The target is a ribosomal-protein-alanine N-acetyltransferase from Chloroflexota. The site spans several of its strands, the neighbouring loops and part of a helix, and the binder is a helical minibinder of 77 residues.

Target sequence: MMHYIIRPMEHKDIPQVVQIDREAFPGEWVFRSQSAYERDLENPSIRNIVACTKKEGRESGERAVQLPWFKRLFGHERQLNPSEYIVGFSGFWIMMREAHLIAIGVRNGYRRLGIGEGLLIATIELAQEVNANVVTLEVRASNVIAQALYKKYGFQVVGRRPRYYSSDGEDAIIMSTDNITSMPFQASFQQLRKVHAQRHSELLLQIH

Starting binder: MTLEEALEKALRQLGGPAGELAIEILREGKTEEEVDKFLEENPADKLFDDPDDQHTYKLAAHLFRKYFKLKREEAAQ

Folding the sequences together gives this model.
């Protein structure tokens, strides 16, 4: 069984993230360039995370799973060997106590493994750590699968933006959680997180 | 920090042509209705060819909507 780690995005991940962006959102004009992702990593209001698999690093140890090293950005970038493989990403912009989800993307061939749900869980956890009290997003009106996932995690429809997606003129559905620090939200979220961890024991959520 | 100061800080962090446009909109002191009308009449792909600038503009629009929502809540207390 292959194990996956969710961790903060690093500059070395960006080429693979750009590939996933294009694969996950075909025909989208919201594709973000490599330079856009590089600028995001320098922006203190943006948080990006990746889901990755350990290819050769698993056999040589677990050094790359220590998130505090990444957070400090030690002068010697400690990387997994060059075969580290990115299978998903997400990011949000934090402002005025709102975490605005920019994207969740999962590489083709790796869907249905709970990675997208794991990225959403990690996004909500990180939003709480940075003192957001609500998470918001836009999603294509036609993307009922993503909408169902968001509804499962306490998102509700709060609006609609006509002709939001430039490529085909599709509307966006605007969704928002209630207060993610409230006891009702936390109780539901922790139960969902527990169920996900039981169903997807191969996925390690390590965002510290 | 005031809501206006928080909005300005966030818009400055956006940068680029879309961030500059957003700062100009803020400086003009437009009402919520005027900003909503501007955003409705000027979708991102009308104003910008570059997809990254379109993305930035959509974030700026979201920031203005958040700002006005919070401003209304502040006034209602």
């Amino acid at each position: 069984m292959m194990h996956y780690i969710i961790r903060p995005m690093e500059h070395k991940d960006i080429p693979q993230v750009v590939q996933i962006d294009r694969e996950a959102f075909p025909g989208e004009w919201v594709f973000r360039s490599q330079s856009a992702y590089e600028r995001d990593l320098e922006n203190p209001s943006i948080r990006n995370i990746v889901a990755c698999t350990k290819k050769e690093g698993r056999e040589s140890g677990e050094r790359a799973v220590q998130l505090p090293w990444f957070k400090r950005l030690f002068g010697h970038e400690r990387q997994l060997n060059p075969s580290e493989y990115i299978v998903g990403f997400s990011g949000f912009w934090i402002m005025m106590r709102e975490a605005h989800l920019i994207a969740i993307g999962v590489r083709n061939g790796y869907r249905r493994l709970g990675i997208g749900e794991g990225l959403l869980i990690a996004t909500i956890e990180l939003a709480q750590e940075v003192n957001a009290n609500v998470v918001t997003l836009e999603v294509r009106a036609s993307n009922v699968i993503a909408q169902a996932l968001y509804k499962k995690y306490g998102f509700q429809v709060v609006g609609r933006r006509p002709r939001y997606y430039s490529s085909d003129g599709e509307d966006a559905i605007i969704m928002s959680t209630d207060n993610i620090t409230s006891m009702p939200f936390q109780a539901s979220f922790q139960q969902l997180r527990k169920v996900h961890a039981q169903r997807h024991s191969e996925l390690l959520l390590q965002i510290h | 920090m005031t809501l206006e100061e928080a909005l300005e800080k966030a818009l400055r962090q956006l940068g680029g042509p879309a961030g500059e446009l957003a700062i100009e909109i803020l400086r003009e002191g437009k009402t919520e209705e005027e900003v909503d009308k501007f955003l409705e009449e000027n979708p991102a792909d009308k104003l910008f060819d570059d997809p990254d600038d379109q993305h930035t503009y959509k974030l700026a629009a979201h920031l203005f909507r958040k700002y006005f929502k919070l401003k209304r809540e502040e006034a209602a207390q």

The target offers a hydrophobic patch at Trp93, Met95 and Met96, a polar pair at Glu98 and His100, a loop bearing Tyr164 and Ser166, and arginines at 32, 39 and 161. The binder meets it mainly with its first and fourth helices. All structures and binding effects described here are computed predictions, not experimental measurements.

The first variant applies Leu3→Phe + His62→Asn to the starting binder. Leu3, in the first helix, only grazes target Met96, while His62, in the fourth, hydrogen-bonds to target Glu98 and His100. The pair is likely a setback, and the start remains the running best. No reliable bound arrangement emerges. The shorter asparagine may fail to reach both polar partners, though the bulkier phenylalanine could also be responsible.

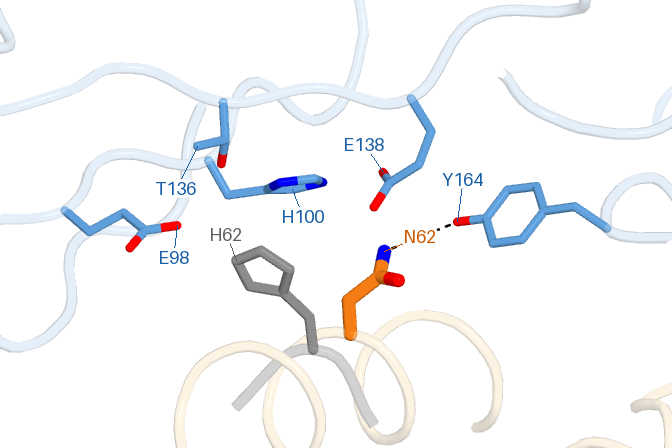
Binder His62→Asn, with the old side chain in gray, the new one in orange, and target residues including Glu98 and His100 in blue. These views use one predicted model apiece and draw its polar contacts as dashes; the text counts only contacts that most of the models share.

Asp52→Glu + Lys66→Tyr changes two positions in the binder's fourth helix. Asp52 hydrogen-bonds to target Ser33, and Lys66 lies against target Met96 and forms a salt bridge with Glu98. With both applied, binding is predicted to be enhanced, and this becomes the running best. Glu52 forms a salt bridge with target Arg32 and touches Ala36. Tyr66 rests on target Met96 and Glu98 and hydrogen-bonds to the Met96 backbone. The longer acid and the broad ring could each help, but their shares cannot be separated.

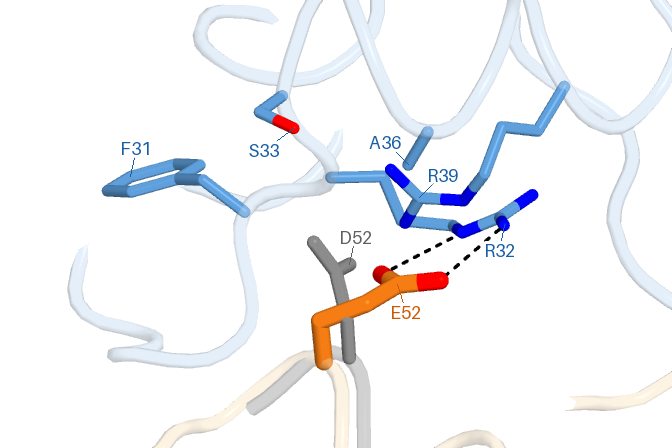
Binder Asp52→Glu beside target Arg32, Ser33, Ala36 and Arg39.

Leu14→Gln + Glu52→Gln replaces a first-helix leucine that sits on target Trp93 and the glutamate paired with target Arg32. For predicted binding, the combination is strongly detrimental, and it is dropped. The binder cannot be placed with confidence. Glutamine makes a hydrophobic contact polar at one position and removes a complementary charge at the other, and either could account for the loss.

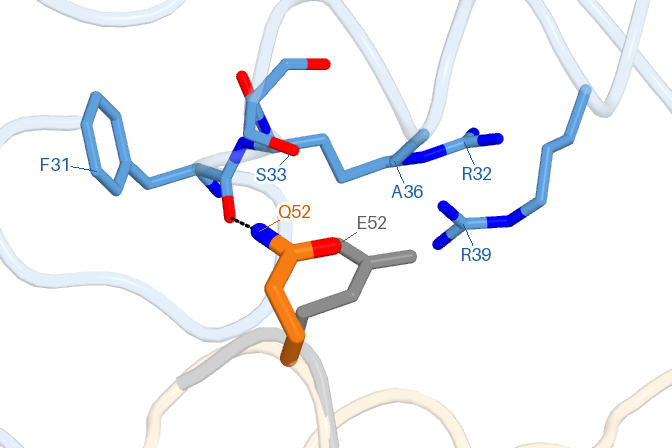
Binder Glu52→Gln with target Arg32, Ser33, Ala36 and Arg39.

Gln54→Gly removes a fourth-helix side chain that hydrogen-bonds to target Ser166 in the running best. The predicted call is reduced binding, so Gln54 stays. Glycine makes no lasting contact with the target. The missing bond may matter, but glycine also favors a flexible backbone and may loosen a helix that carries much of the interface.

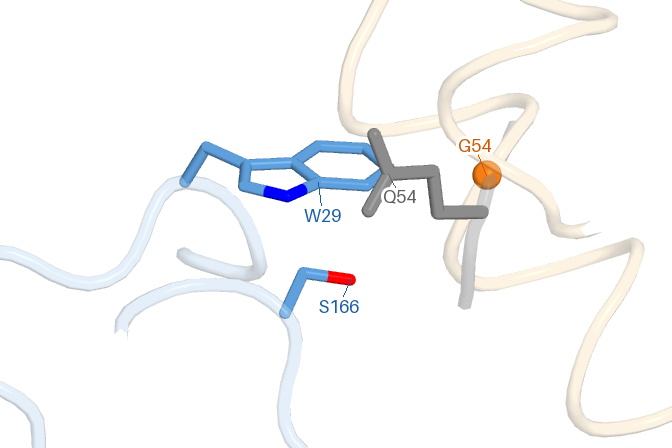
Binder Gln54→Gly near target Trp29 and Ser166.

In Leu7→Lys + Arg65→His, the binder gives up a leucine touching target Met95 and an arginine lying against the like-charged target Arg161. With these replacements, the modelled binder holds the target far less firmly, and neither is kept. Its position on the target is uncertain. A charge beside the methionine patch is a plausible cause, although Arg65 may also supply useful packing despite the repulsion.

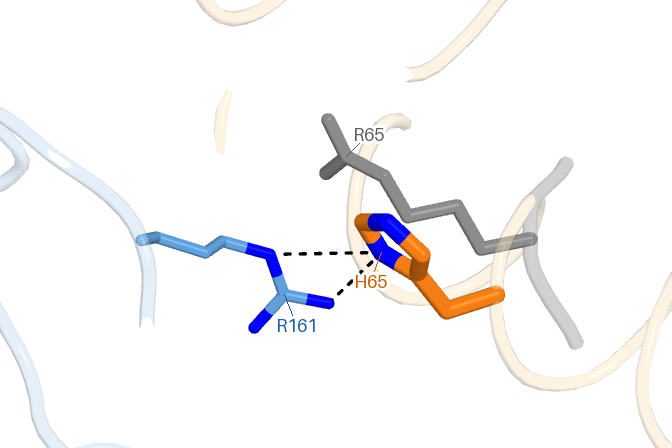
Binder Arg65→His opposite target Arg161.

Asp45→Ser alters a binder loop residue that rests against target Ser166. For predicted binding it is likely a wash, and the running best is unchanged. Serine only brushes Ser166, while binder Pro51 picks up a contact with target Val30. The acid at this position appears to contribute little.

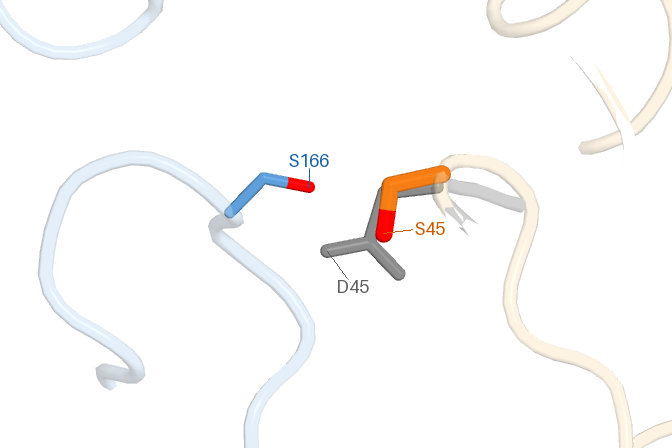
Binder Asp45→Ser next to target Ser166.

Gln13→Lys changes a first-helix residue that touches target Asn43 and hydrogen-bonds to Ser45. With it applied, binding is expected to be reduced, so the glutamine is retained. Lysine scarcely meets the target loop from Asn43 to Ser45, and binder Leu7 loses its contact with target Met95. A neutral amide, able to both donate and accept hydrogen bonds, probably suits this loop better than a long, charged side chain.

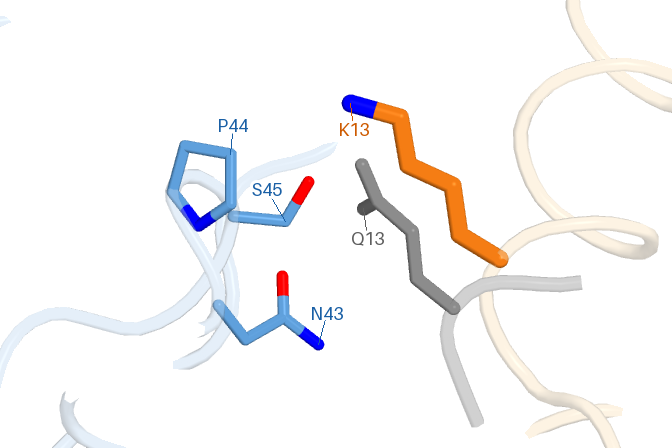
Binder Gln13→Lys alongside target Asn43, Pro44 and Ser45.

Glu52→Phe puts an aromatic ring where the binder pairs with target Arg32 and touches Ala36. For binding, this is predicted to be highly detrimental, and Glu52 stays. The ring lies against target Ala36 and Arg39, but the salt bridge is gone. Binder His55 also leaves target Arg32, and binder Leu63 leaves target Trp93. These wider losses suggest that the charge pair helps seat the fourth helix.

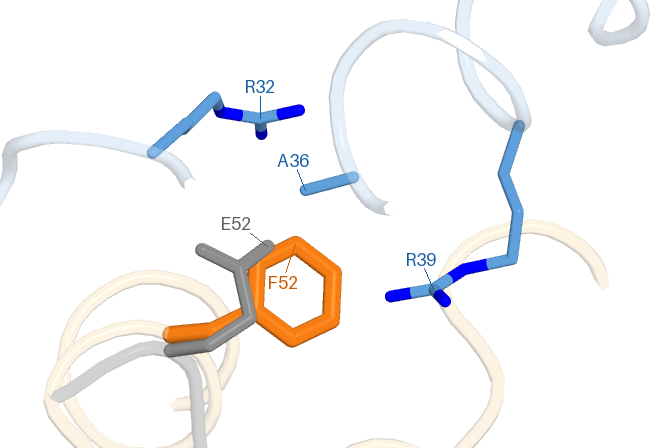
Binder Glu52→Phe among target Arg32, Ala36 and Arg39.

Ala6→Leu + Glu52→Met enlarges a first-helix residue touching target Met96 and replaces the acidic partner of target Arg32. The pair is predicted to be a large setback and is discarded. No dependable complex is available to show the new contacts. The result fits the other variants that remove the charge at binder position 52, though Leu6 may add a penalty of its own.

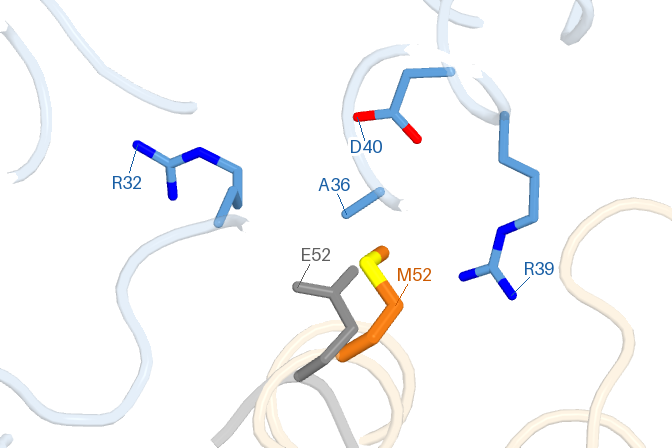
Binder Glu52→Met with target Arg32, Ala36, Arg39 and Asp40.

Gln54→Met exchanges the binder amide bonded to target Ser166 for a nonpolar side chain of similar length. The binder is computed to hold the target about as firmly, and the running best keeps glutamine. Methionine makes only glancing contact with Ser166. The hydrogen bond therefore seems dispensable, which points to backbone flexibility or lost bulk as the trouble with glycine here.

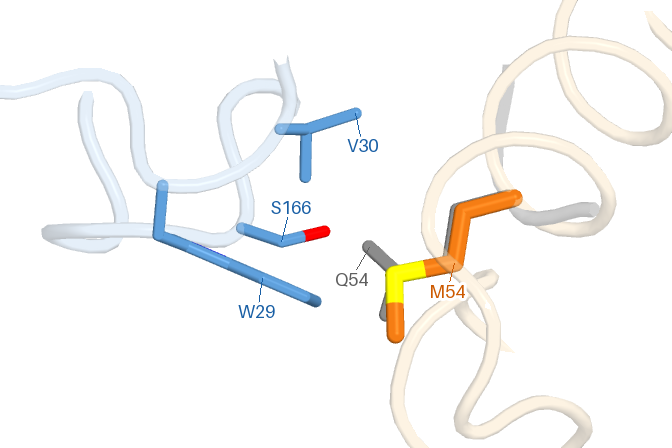
Binder Gln54→Met near target Trp29, Val30 and Ser166.

Lys58→Tyr replaces a fourth-helix lysine that lies along target Tyr164 and hydrogen-bonds to its backbone. This is likely a severe setback for modelled binding, and it is not carried forward. The binder has no well-defined placement. Lysine offers a slender chain for packing and an amine for a backbone carbonyl, a geometry that a rigid ring probably cannot reproduce.

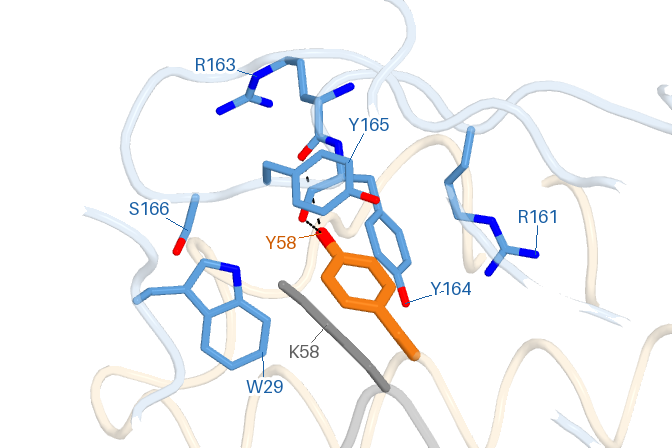
Binder Lys58→Tyr beside target Trp29, Tyr164, Tyr165 and Ser166.

Lys58→Phe + Ala76→Glu changes the same partner of target Tyr164, along with an alanine near the binder's C-terminus that has no stable target contact. With both applied, predicted binding is sharply reduced, and the running best stands. Again the bound arrangement is unresolved. Given the tyrosine result, losing Lys58 is the likelier cause, although Glu76 is not tested alone.

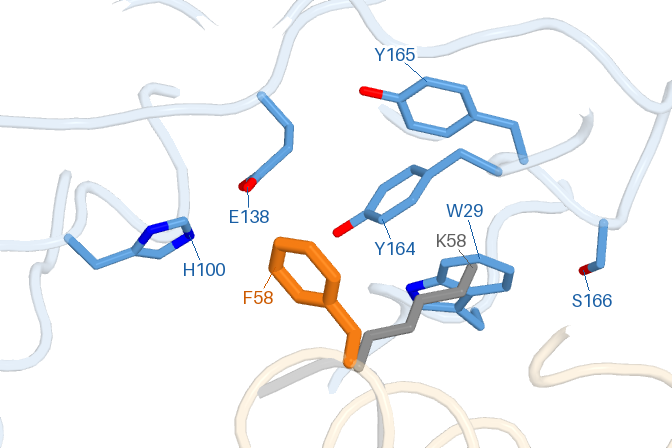
Binder Lys58→Phe with target Trp29, His100, Glu138 and Tyr164.

Ala6→Glu lengthens and charges the first-helix residue that touches target Met96. For predicted binding it is beneficial, and it joins the running best. Glu6 still contacts Met96, and binder Leu7 shifts from target Met95 to Met96. Binder His62 gains packing against target Glu98, and binder Tyr66 against target Val134, while binder Leu3 and Gln54 lose their contacts. No new salt bridge appears. A small change in seating may be responsible, but the contacts do not clearly explain the gain.

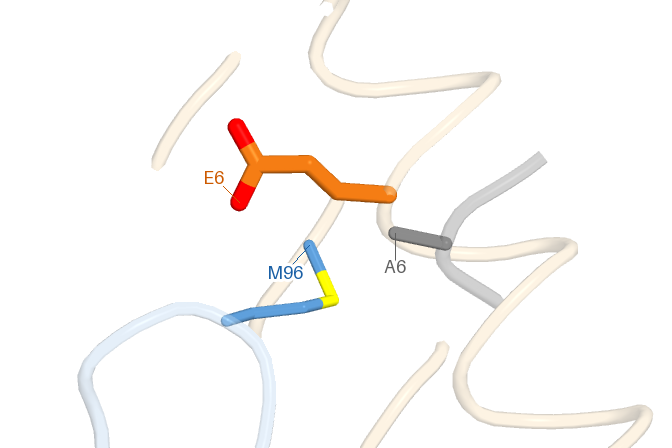
Binder Ala6→Glu against target Met96.

Glu6→Ala + Pro51→Lys restores alanine beside target Met96 and replaces a proline at the start of the fourth helix that has no persistent target contact. The predicted call is greatly reduced binding, so Glu6 and Pro51 remain. Ala6 still touches Met96, Lys51 reaches target Val30, and binder Tyr66 loses target Val134. Undoing Glu6 presumably explains part of the drop. Lysine may add to it by unsettling the start of the helix or bringing positive charge toward target Arg32.

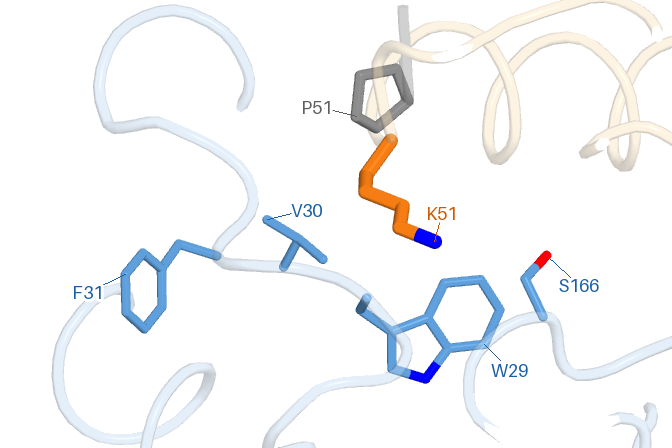
Binder Pro51→Lys near target Trp29, Val30 and Phe31.

Leu63→Ala trims a fourth-helix side chain that rests on target Met95. With it, the binder is predicted to hold the target more firmly, and the variant becomes the running best. Ala63 touches both Trp93 and Met95 of the target. Binder Ala10 now meets target Trp93, binder Leu70 meets target Met96, and binder Glu52 adds a salt bridge to target Arg39. The smaller residue probably lets both helices settle closer to the hydrophobic patch.

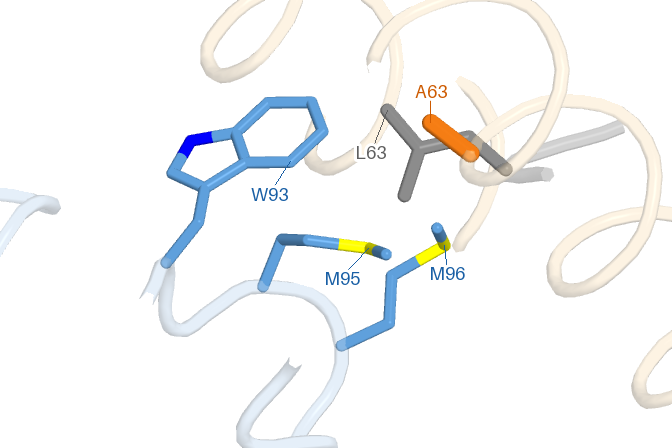
Binder Leu63→Ala facing target Trp93, Met95 and Met96.

Glu6→Val puts a branched hydrophobic residue at the binder position adjoining target Met96. It is likely a setback for predicted binding, and Glu6 is kept. Valine touches target Met95 as well as Met96, but binder Leu7 moves from Met96 to Met95, and binder Tyr67 loses Met96. Branching close to the backbone is unfavorable in a helix and may outweigh the added contact.

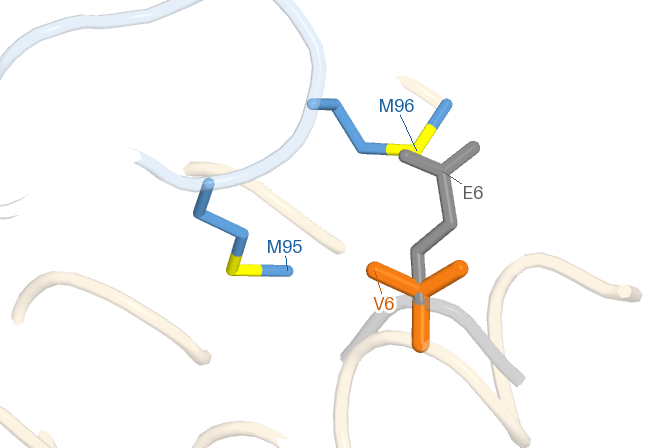
Binder Glu6→Val beside target Met95 and Met96.

Tyr66→Val shrinks the fourth-helix residue lying across target Met96 and Glu98. With it applied, binding is expected to be roughly maintained, and the running best keeps tyrosine. Valine retains only the Met96 contact. Binder His62 gains a hydrogen bond to target Thr136, while binder Ala63 and Leu70 lose their methionine contacts. These changes may offset one another, and the ring does not appear essential.

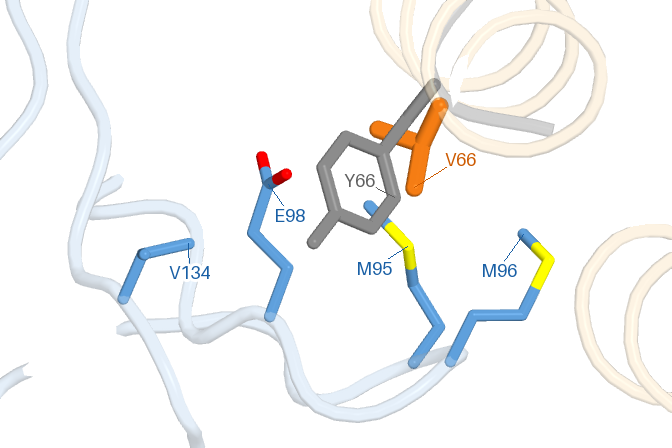
Binder Tyr66→Val with target Met95, Met96, Glu98 and Val134.

Glu6→Pro places proline within the first helix, where glutamate touches target Met96. For computed binding it is detrimental, and it is not adopted. Proline keeps the Met96 contact, so the contacts do not explain the loss. It cannot donate a backbone hydrogen bond and may distort the helix, which would fit the result with valine, another poor helix former.

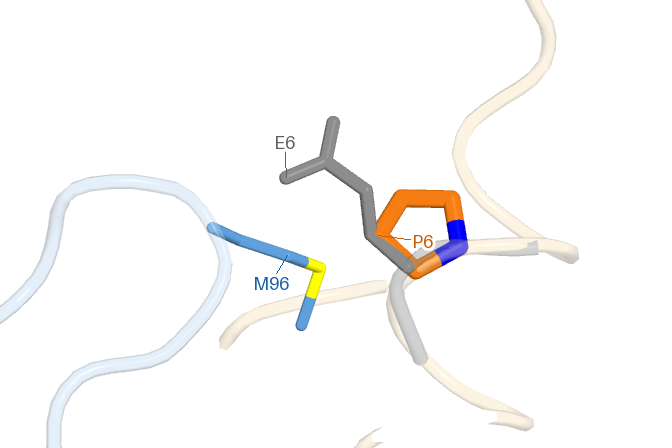
Binder Glu6→Pro next to target Met96.

The best design overall carries Ala6→Glu + Asp52→Glu + Leu63→Ala + Lys66→Tyr. It is predicted to bind far better than the start, and its interface is modelled with confidence.

Final binder: MTLEEELEKALRQLGGPAGELAIEILREGKTEEEVDKFLEENPADKLFDDPEDQHTYKLAAHAFRYYFKLKREEAAQ

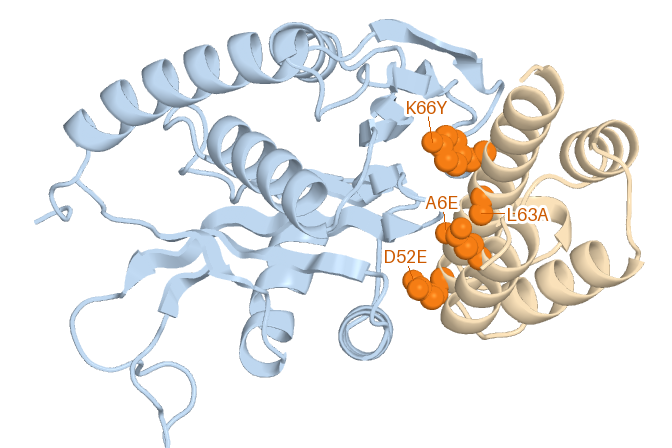
The whole final complex, with the target in pale blue, the binder in pale orange and the side chains that differ from the start as orange spheres.

The predictions favor a binder that covers target Trp93, Met95 and Met96 with closely fitting, mostly nonpolar side chains. Binder Leu3, Leu7, Ala10 and Leu14 do this from the first helix, and Ala63, Tyr66, Tyr67 and Leu70 from the fourth. More bulk is not always useful: alanine beats leucine at binder position 63, and valine does about as well as tyrosine at 66. At position 6, glutamate is preferred to alanine, valine and proline.

Around that patch, the predictions favor specific polar partners on the binder: glutamate at 52 for target Arg32 and Arg39, lysine at 58 for target Tyr164, and glutamine at 13 for target Asn43 and Ser45. Binder His62, bonded to target Glu98 and His100, also looks worth keeping, although it, Leu7, Leu14 and Arg65 are changed only in paired replacements. Binder positions 45 and 54 are more tolerant, accepting serine and methionine respectively. The changes to avoid are an uncharged residue at 52, an aromatic ring at 58, lysine at 13, glycine or proline within the body of a contact helix and, less certainly, lysine at 51 or polar replacements for the leucines at 7 and 14.